The target is a protein containing a polymerase beta nucleotidyltransferase domain, and the sequence shown may cover only part of it. Its site combines a helical face, bearing aromatic and charged side chains, with a neighbouring strand and the loops around it. The binder is a 124-residue nanobody (VHH).

Target sequence: MKIDEKNINRIKKLCKQYKVKTFSAFGSVTREDFKSDSDIDFVVDFEENDPFIYTDLYFQLKEKLEKLLKRQIDLIEERGIKNTYFRKELDNTKILIYGQQN

Starting nanobody: EVQLLESGGGEVQPGGSLRLSCAASGFTFSSYAMSWYRQAPGKQREWVSTILSDGRTYYAESVKGRFTISRDNAKNTLYLQMSSLRAEDTAVYYCATTGSPDPYGLSERFLKYWGQGTLVTVKP

Backbone model:
């Protein structure tokens, strides 16, 4: 994991604030090929079931994470993943930051 | 067939304004979230703004207060009003949408339909 412990703890606080169900990193940030100009890839799910409120939480969290990490992020909505090959690759490589995996 | 066609790009001086349009066809426009993205030469494509089917708007920090996204559902048209333009805003601007009205899937990876783009150049 190429995110330091101080920032991981700050991410966990944001996840609690926005009632995140699960939050994981994937892609280059979890590997040695991470570069200073790489986007950071996360996957998120929220407890919320109202799609309108869910979307508002998504954009609020995205904004806070980009400010915290001082770079663009690719924030993937767990519920939007429909490609089974991407799903399998994600599940094999992701690193849980917050919450419990189902 | 879903089609998205951007227009309104051009050259402009710093501090100037432009209005981009995206004509949409082949789907029920009013039911879909619509987004603007931009890509400067040699850079990754970046999110600019999103407008939901219910009219809620969201903006990247770099454009807040300068750009306004809007939609006209009667004309099936998405707009981006850009003001106080800077050299950093030089890019090809794309409109994009998902393959369904499902509200989950606003990440760039889930945007199925993209226009060809319109170039905005802010002169030094």
């Amino acid at each position: 994991m190429k995110i330091d412990e101080k920032n991981i703890n700050r991410i966990k606080k944001l996840c609690k604030q926005y009632k995140v169900k699960t939050f994981s990193a994937f892609g280059s940030v979890t590997r040695e090929d991470f570069k200073s100009d790489s986007d950071i890839d996360f996957v998120v799910d929220f407890e919320e079931n109202d799609p309108f409120i869910y979307t508002d939480l998504y954009f609020q969290l995205k904004e806070k994470l980009e400010k915290l990490l001082k770079r663009q992020i690719d924030l993937i909505e767990e519920r939007g993943i429909k490609n089974t090959y991407f799903r399998k690759e994600l599940d094999n490589t992701k690193i849980l930051i917050y919450g419990q995996q189902n | 067939e879903v089609q998205l066609l951007e227009s309104g790009g051009g050259e402009v001086q710093p501090g100037g304004s432009l209005r981009l349009s995206c004509a949409a066809s082949g789907f029920t426009f009013s039911s879909y979230a619509m987004s603007w993205y931009r890509q400067a030469p040699g850079k990754q494509r970046e999110w600019v703004s999103t407008i939901l089917s219910d009219g809620r708007t969201y903006y990247a920090e770099s454009v807040k207060g300068r750009f306004t996204i809007s939609r006209d559902n009667a004309k099936n048209t998405l707009y981006l009003q850009m003001s106080s333009l800077r050299a950093e805003d030089t890019a090809v601007y794309y409109c994009a949408t998902t393959g369904s009205p499902d509200p989950y899937g606003l990440s760039e990876r889930f945007l199925k339909y993209w226009g060809q783009g319109t170039l905005v150049t802010v002169k030094p």

All structures are computed rather than measured, as is every verdict on whether a mutation strengthens, weakens or preserves binding. Residues are numbered sequentially along each chain, not by an antibody scheme.

In the starting model, the nanobody's CDR2 lies against target Phe52, Thr55, Asp56 and Phe59, with framework Trp47 alongside. CDR3 runs along the target strand from Asp74 to Glu77 and reaches the helices on either side. Each mutant is made from the running best, initially the starting nanobody, and compared with it.

## Mutant 1: Tyr104Asn and Leu106Asn

Together, the CDR3 mutations Tyr104Asn and Leu106Asn rank far lower than the starting design. Binder Tyr104 rests against target Pro51, Tyr54 and Arg79 and hydrogen-bonds to the arginine, while binder Leu106 meets target Thr55 and Phe59. The mutant cannot be placed reliably on the target. Small polar amides probably cover this surface poorly, although the effects of the two mutations cannot be separated.

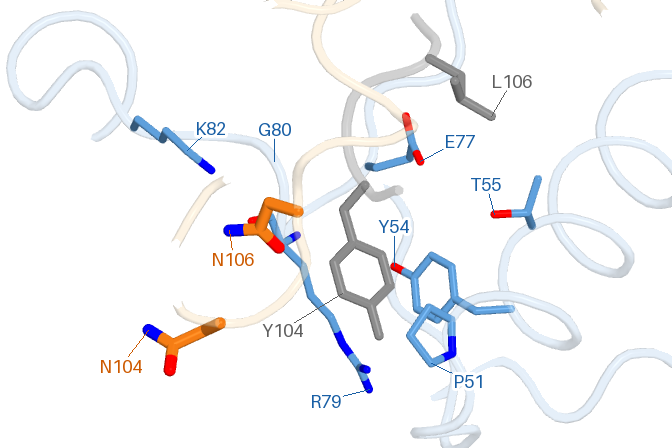
Tyr104Asn and Leu106Asn are laid onto the earlier pose, with old side chains in gray, new ones in orange and target residues, including Pro51, Tyr54, Thr55 and Arg79, in blue. Each close-up shows one of several predicted models, with close polar atoms joined by dashes; only those that persist from model to model count as bonds in the text.

## Mutant 2: Ser107Lys

Ser107Lys, also in CDR3, ranks far lower. The serine hydrogen-bonds to target Asp74, lies against Ile76 and bonds through the backbone to Glu77. No dependable arrangement emerges for the lysine mutant. A positive charge might seem suited to this acidic stretch, but the long side chain probably lacks room so close to the strand.

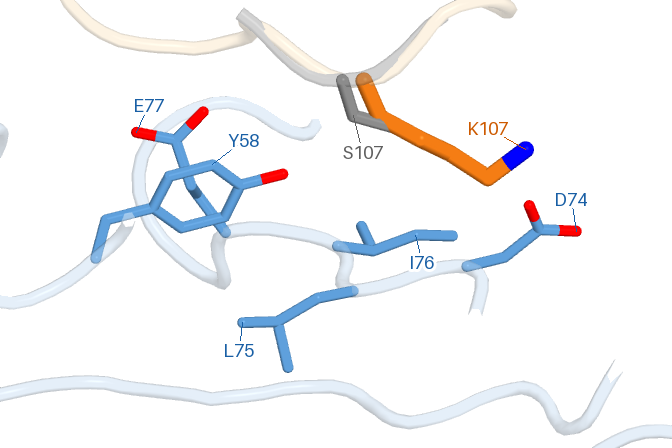
Ser107Lys is shown with target Tyr58 and the strand from Asp74 to Glu77.

## Mutant 3: Leu106Gln

With Leu106Gln alone, the design ranks far lower. The leucine sits on target Thr55 and Phe59 while its backbone bonds to target Glu77, linking the helical face to the strand. Glutamine is similar in size, yet the modelled complex becomes uncertain, which suggests that this position needs a nonpolar side chain.

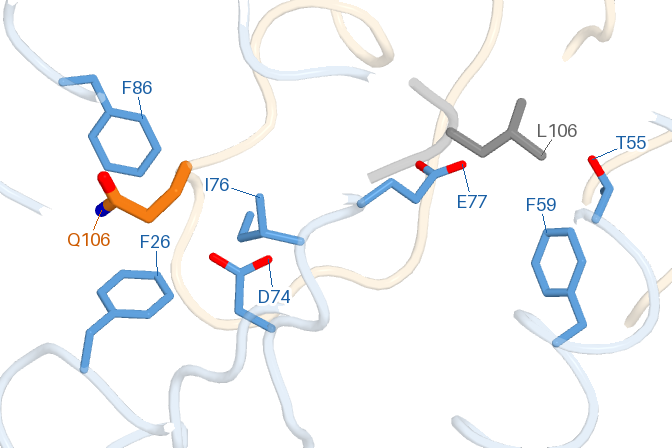
Leu106Gln is overlaid on the earlier pose beside target Thr55, Phe59 and Glu77.

## Mutant 4: Arg109Asn

The CDR3 mutation Arg109Asn ranks far below the starting design. The arginine lies against target Phe26 and Ile76 and forms salt bridges with Asp41 and Asp74. Asparagine has neither its reach nor its charge and presumably fills neither role, though there is no trustworthy model of the new contacts.

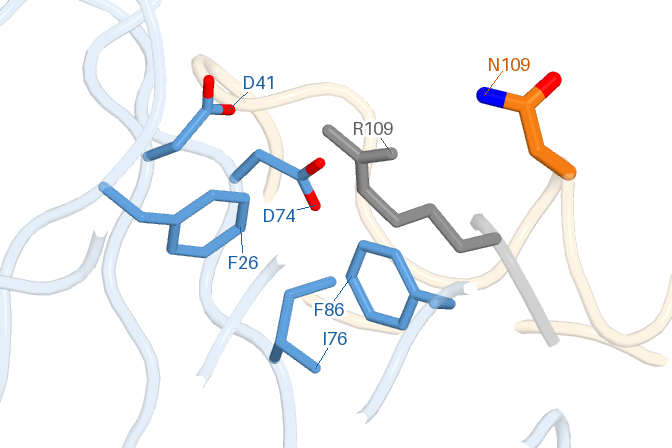
Arg109Asn is superimposed on the earlier pose among target Phe26, Asp41, Asp74 and Ile76.

## Mutant 5: Glu108Arg

Glu108Arg, a charge reversal in CDR3, ranks higher and becomes the running best. The glutamate has no steady partner, whereas the arginine forms a salt bridge with Asp39 in a target loop. The likely benefit is that a positive charge now faces an acidic region. Elsewhere, binder Leu52 gains contact with target Phe52.

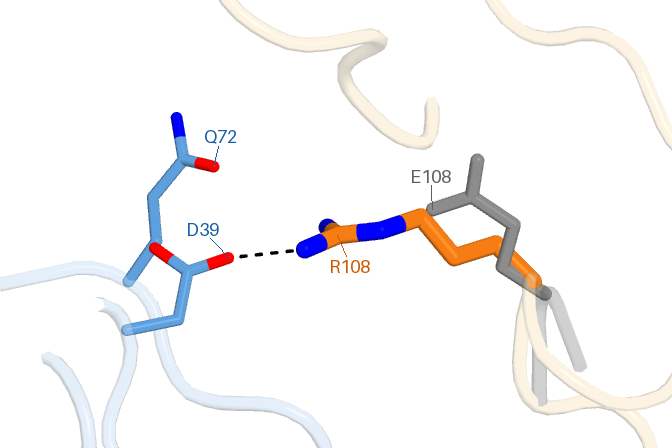
Glu108Arg is shown near target Asp39 and Gln72.

## Mutant 6: Arg109His

Added to the design carrying Arg108, Arg109His ranks far lower. Here binder Arg109 touches target Phe26, Ile76 and Phe86 and pairs with Asp41 and Asp74. The histidine mutant has no well-defined placement. A shorter, mostly neutral ring probably cannot replace the salt bridges present in this background.

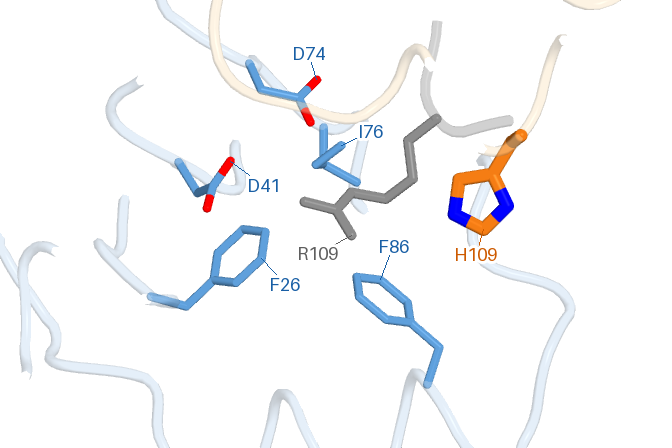
Arg109His is laid onto the earlier pose with target Phe26, Asp41, Asp74, Ile76 and Phe86.

## Mutant 7: Ser107Lys

Ser107Lys, now in the presence of Arg108, again ranks far lower. In the running best, the serine still hydrogen-bonds to target Asp74 and touches Ile76, and with lysine the complex is again unresolved. The neighbouring arginine does not relieve what appears to be a problem of fit.

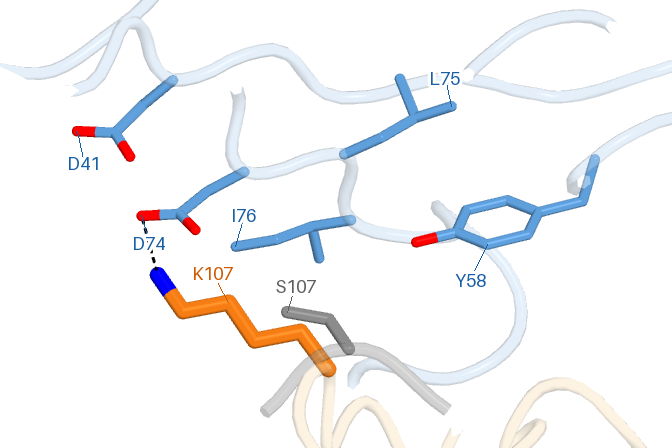
Ser107Lys is shown beside target Asp41, Tyr58, Asp74 and Ile76.

## Mutant 8: Thr50Leu

In CDR2, Thr50Leu ranks far lower than the running best. Threonine and leucine both contact target Phe59, and binder Leu106 even gains contact with target Glu77. The contacts therefore do not explain the drop. One possibility is that the larger side chain fits awkwardly among the other binder residues surrounding that ring.

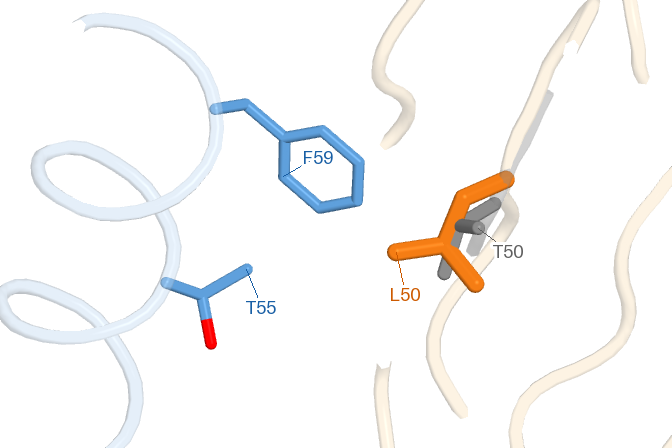
Thr50Leu is shown against target Thr55 and Phe59.

## Mutant 9: Tyr58Gln

The binder's CDR2 mutation Tyr58Gln ranks far lower. The tyrosine spans target Thr55, Asp56 and Phe59 and hydrogen-bonds to Asp56. Glutamine still touches Thr55 and Asp56, but loses Phe59 and bonds instead to the backbone of target Phe52.

The surroundings also shift: binder Thr50, Leu52 and Asp54 lose contact with target Phe59, Thr55 and Phe52, respectively. New interactions, including a salt bridge from binder Arg56 to target Asp50, do not compensate. The aromatic ring may help to seat CDR2 on the helix.

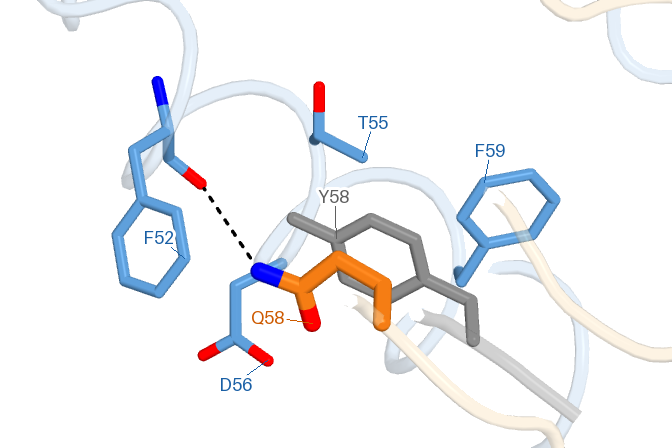
Binder Tyr58Gln is shown with target Phe52, Thr55, Asp56 and Phe59.

## Mutant 10: Tyr104Val

Tyr104Val ranks lower and is not retained. Valine preserves the tyrosine's contacts with target Tyr54 and Arg79 but no longer reaches Pro51. The salt bridge from binder Asp102 to target Lys82 also disappears, as does the contact of binder Leu52 with target Phe52. A small hydrophobic group seems to do only part of the ring's job.

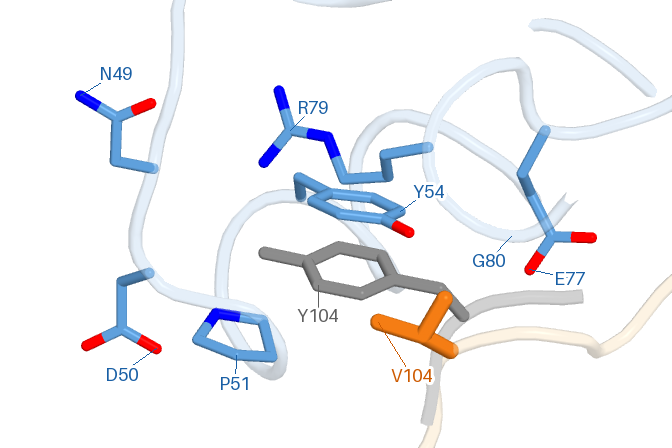
Tyr104Val is shown among target Pro51, Tyr54 and Arg79.

## Mutant 11: Arg109Leu

Arg109Leu places the design far lower in the ranking. Leucine could in principle suit the arginine's nonpolar neighbours, target Phe26, Ile76 and Phe86, but it cannot pair with Asp41 or Asp74. No convincing complex is predicted, suggesting that hydrophobic character alone is insufficient in this background.

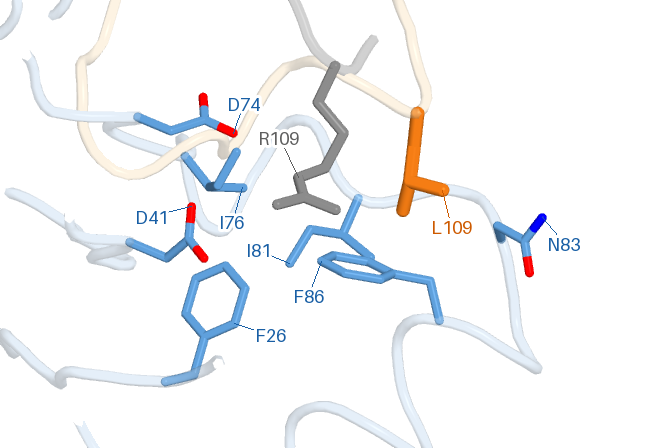
Arg109Leu is overlaid on the earlier pose near target Phe26, Asp41, Asp74, Ile76 and Phe86.

## Mutant 12: Arg56Lys and Arg108Tyr

The combination of Arg56Lys in CDR2 and Arg108Tyr in CDR3 ranks far lower. Binder Arg56 lies on target Phe52 and hydrogen-bonds to its backbone, and binder Arg108 pairs with target Asp39. The mutant's position is too uncertain for new contacts to be assigned. Tyrosine cannot form the salt bridge, and lysine keeps the charge but lacks arginine's flat guanidinium group, so either mutation or both could be responsible.

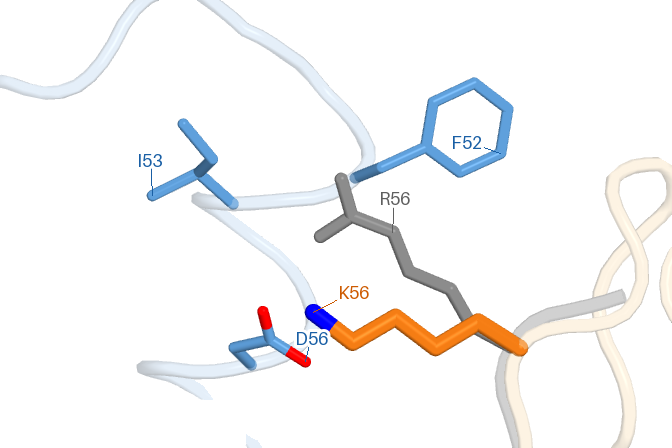
Arg56Lys is superimposed on the earlier pose beside target Phe52, Ile53 and Asp56.

## Mutant 13: Arg109Ser

With Arg109Ser, the nanobody ranks far lower. The mutant finds no reliable position on the target. Serine is uncharged and probably too short to replace the arginine's contacts with target Phe26, Ile76 and Phe86. Like the other replacements tried here so far, it cannot supply the salt bridges to target Asp41 and Asp74.

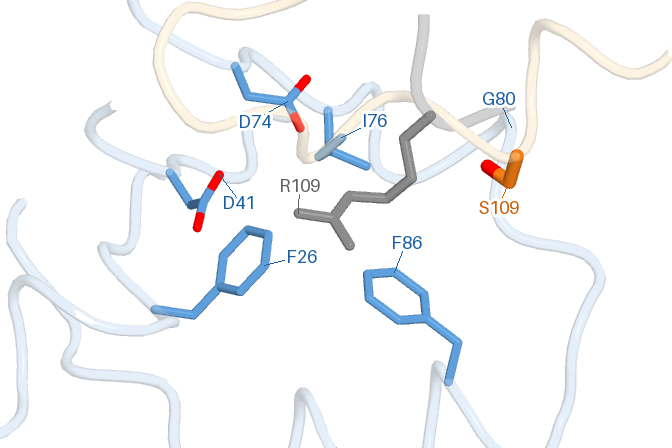
Arg109Ser is laid onto the earlier pose among target Phe26, Asp41, Asp74, Ile76 and Phe86.

## Mutant 14: Gly105Val

Gly105Val in CDR3 ranks higher and is carried forward with Glu108Arg. Valine keeps the glycine's backbone hydrogen bond to target Glu77 and adds contact with target Gly80. Backbone hydrogen bonds also appear between binder Trp47 and target Gln72 and between binder Ser107 and target Tyr58, while binder Leu106 settles against target Glu77.

CDR2 gives up some packing, as binder Leu52 and Asp54 leave target Phe52 and binder Tyr58 no longer rests on target Asp56. Valine is less flexible than glycine and may hold CDR3 in a shape that suits the strand.

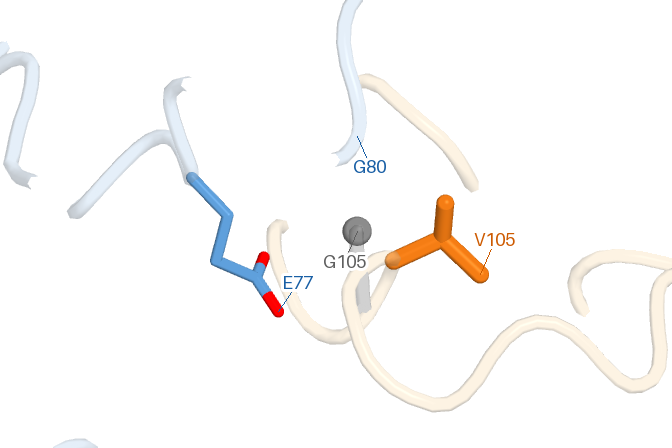
Gly105Val is shown with target Glu77 and Gly80.

## Mutant 15: Ser107Ile

Ser107Ile ranks far lower than the new running best. The serine hydrogen-bonds to target Asp74, touches Ile76 and makes backbone hydrogen bonds with target Tyr58 and Glu77. Isoleucine removes the hydroxyl and adds branched bulk, and no credible complex results. Taken with the lysine mutants, this points to a tight space that suits a small hydrogen-bonding residue.

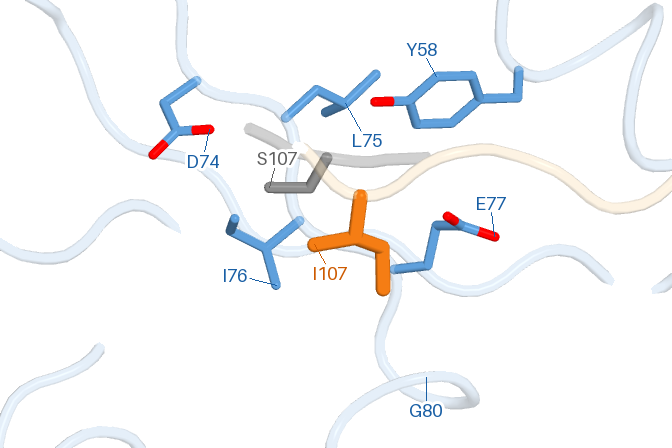
Ser107Ile is shown beside target Tyr58, Asp74, Ile76 and Glu77.

## Mutant 16: Arg109His

Arg109His, now in the design carrying Val105, ranks about level with the running best and is not kept. In this background, binder Arg109 touches target Ile76 and Phe86 but lacks its earlier salt bridges, and histidine makes the same contacts. This may explain the contrast with mutant 6: once the charge is no longer engaged, a ring can take over the packing at little cost.

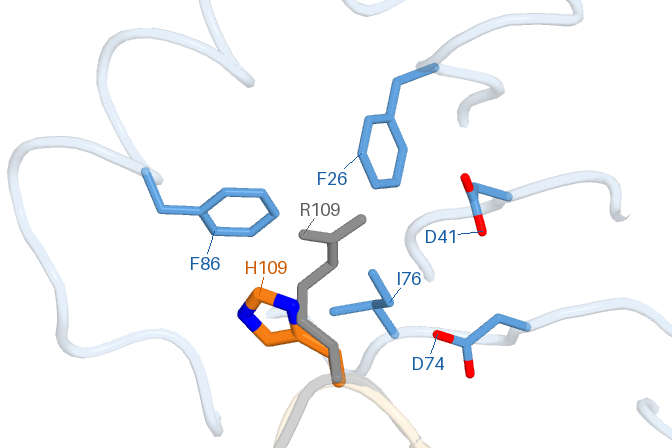
Arg109His is shown with target Phe26, Asp41, Asp74, Ile76 and Phe86.

## Mutant 17: Pro103Leu

The CDR3 mutation Pro103Leu ranks lower. Proline touches target Pro51, and leucine reaches both Pro51 and Phe52. Binder Asp54 regains target Phe52, and binder Arg109 pairs again with target Asp74. However, binder Leu106 loses its packing against target Glu77, and binder Arg108 loses a backbone hydrogen bond to target Asp74. The rigid proline may help to align the loop with the strand, which could matter more than the added contacts.

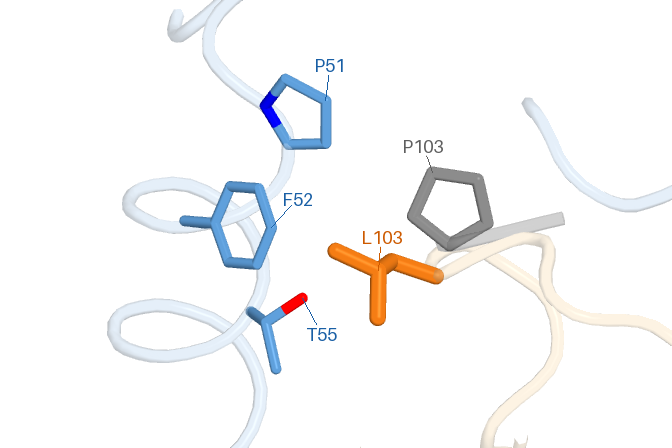
Pro103Leu is shown near target Pro51, Phe52 and Thr55.

## Mutant 18: Tyr32Val and Arg109His

Tyr32Val in CDR1, combined with Arg109His, ranks higher, and both mutations are kept. Neither tyrosine nor valine at binder position 32 touches the target consistently. His109 preserves the arginine's contacts with target Ile76 and Phe86 and adds a backbone hydrogen bond to target Asp74.

Because Arg109His alone is about neutral in the same background, Tyr32Val appears to contribute, either by itself or together with the histidine. The contacts do not show how, although an indirect effect on loop shape is possible.

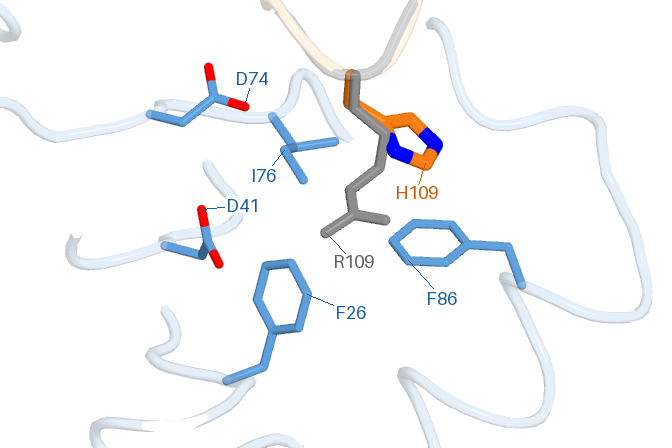
Arg109His is shown amid target Phe26, Asp41, Asp74, Ile76 and Phe86.

## The resulting design and the target's preferences

The best design overall is mutant 18, which carries Tyr32Val, Gly105Val, Glu108Arg and Arg109His. It ranks far higher than the starting nanobody, and its interface is predicted with confidence.

Final nanobody: EVQLLESGGGEVQPGGSLRLSCAASGFTFSSVAMSWYRQAPGKQREWVSTILSDGRTYYAESVKGRFTISRDNAKNTLYLQMSSLRAEDTAVYYCATTGSPDPYVLSRHFLKYWGQGTLVTVKP

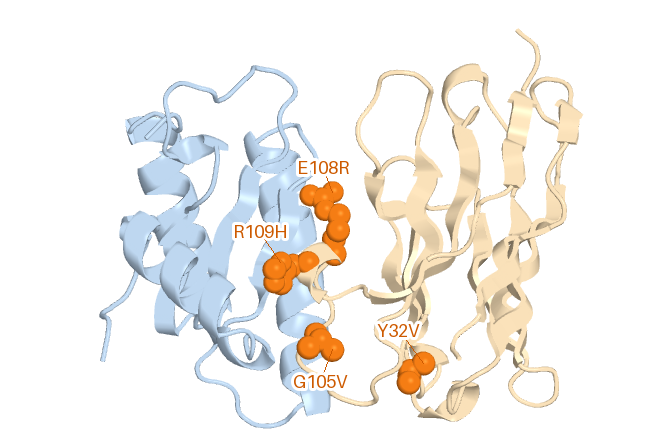
The whole final complex is shown with the target in pale blue, the binder in pale orange and the side chains that differ from the start as orange spheres.

The predictions favor a CDR3 that follows the target strand closely, with binder residues 105 to 109 making backbone hydrogen bonds to target Asp74 or Glu77. Within that loop, they favor proline at 103, an aromatic ring at 104, valine over glycine at 105, a nonpolar leucine at 106 and a small serine at 107. A positive charge at 108 complements target Asp39. Position 109 needs to cover target Ile76 and Phe86: arginine is preferred where it also pairs with the nearby aspartates, and histidine is accommodated only in the designs carrying Val105, ranking best alongside Val32.

On the helical face, the models favor a compact threonine at binder position 50 and an aromatic tyrosine at binder position 58, both against target Phe59. Binder Trp47 and Phe110 extend the hydrophobic contact at the site, though neither is tested by mutation. The changes to avoid, on these predictions, are added bulk at binder positions 50 and 107, polar amides at 58 and 106, a smaller side chain at 104, leucine in place of Pro103, and removal of an arginine while it is engaged in a salt bridge.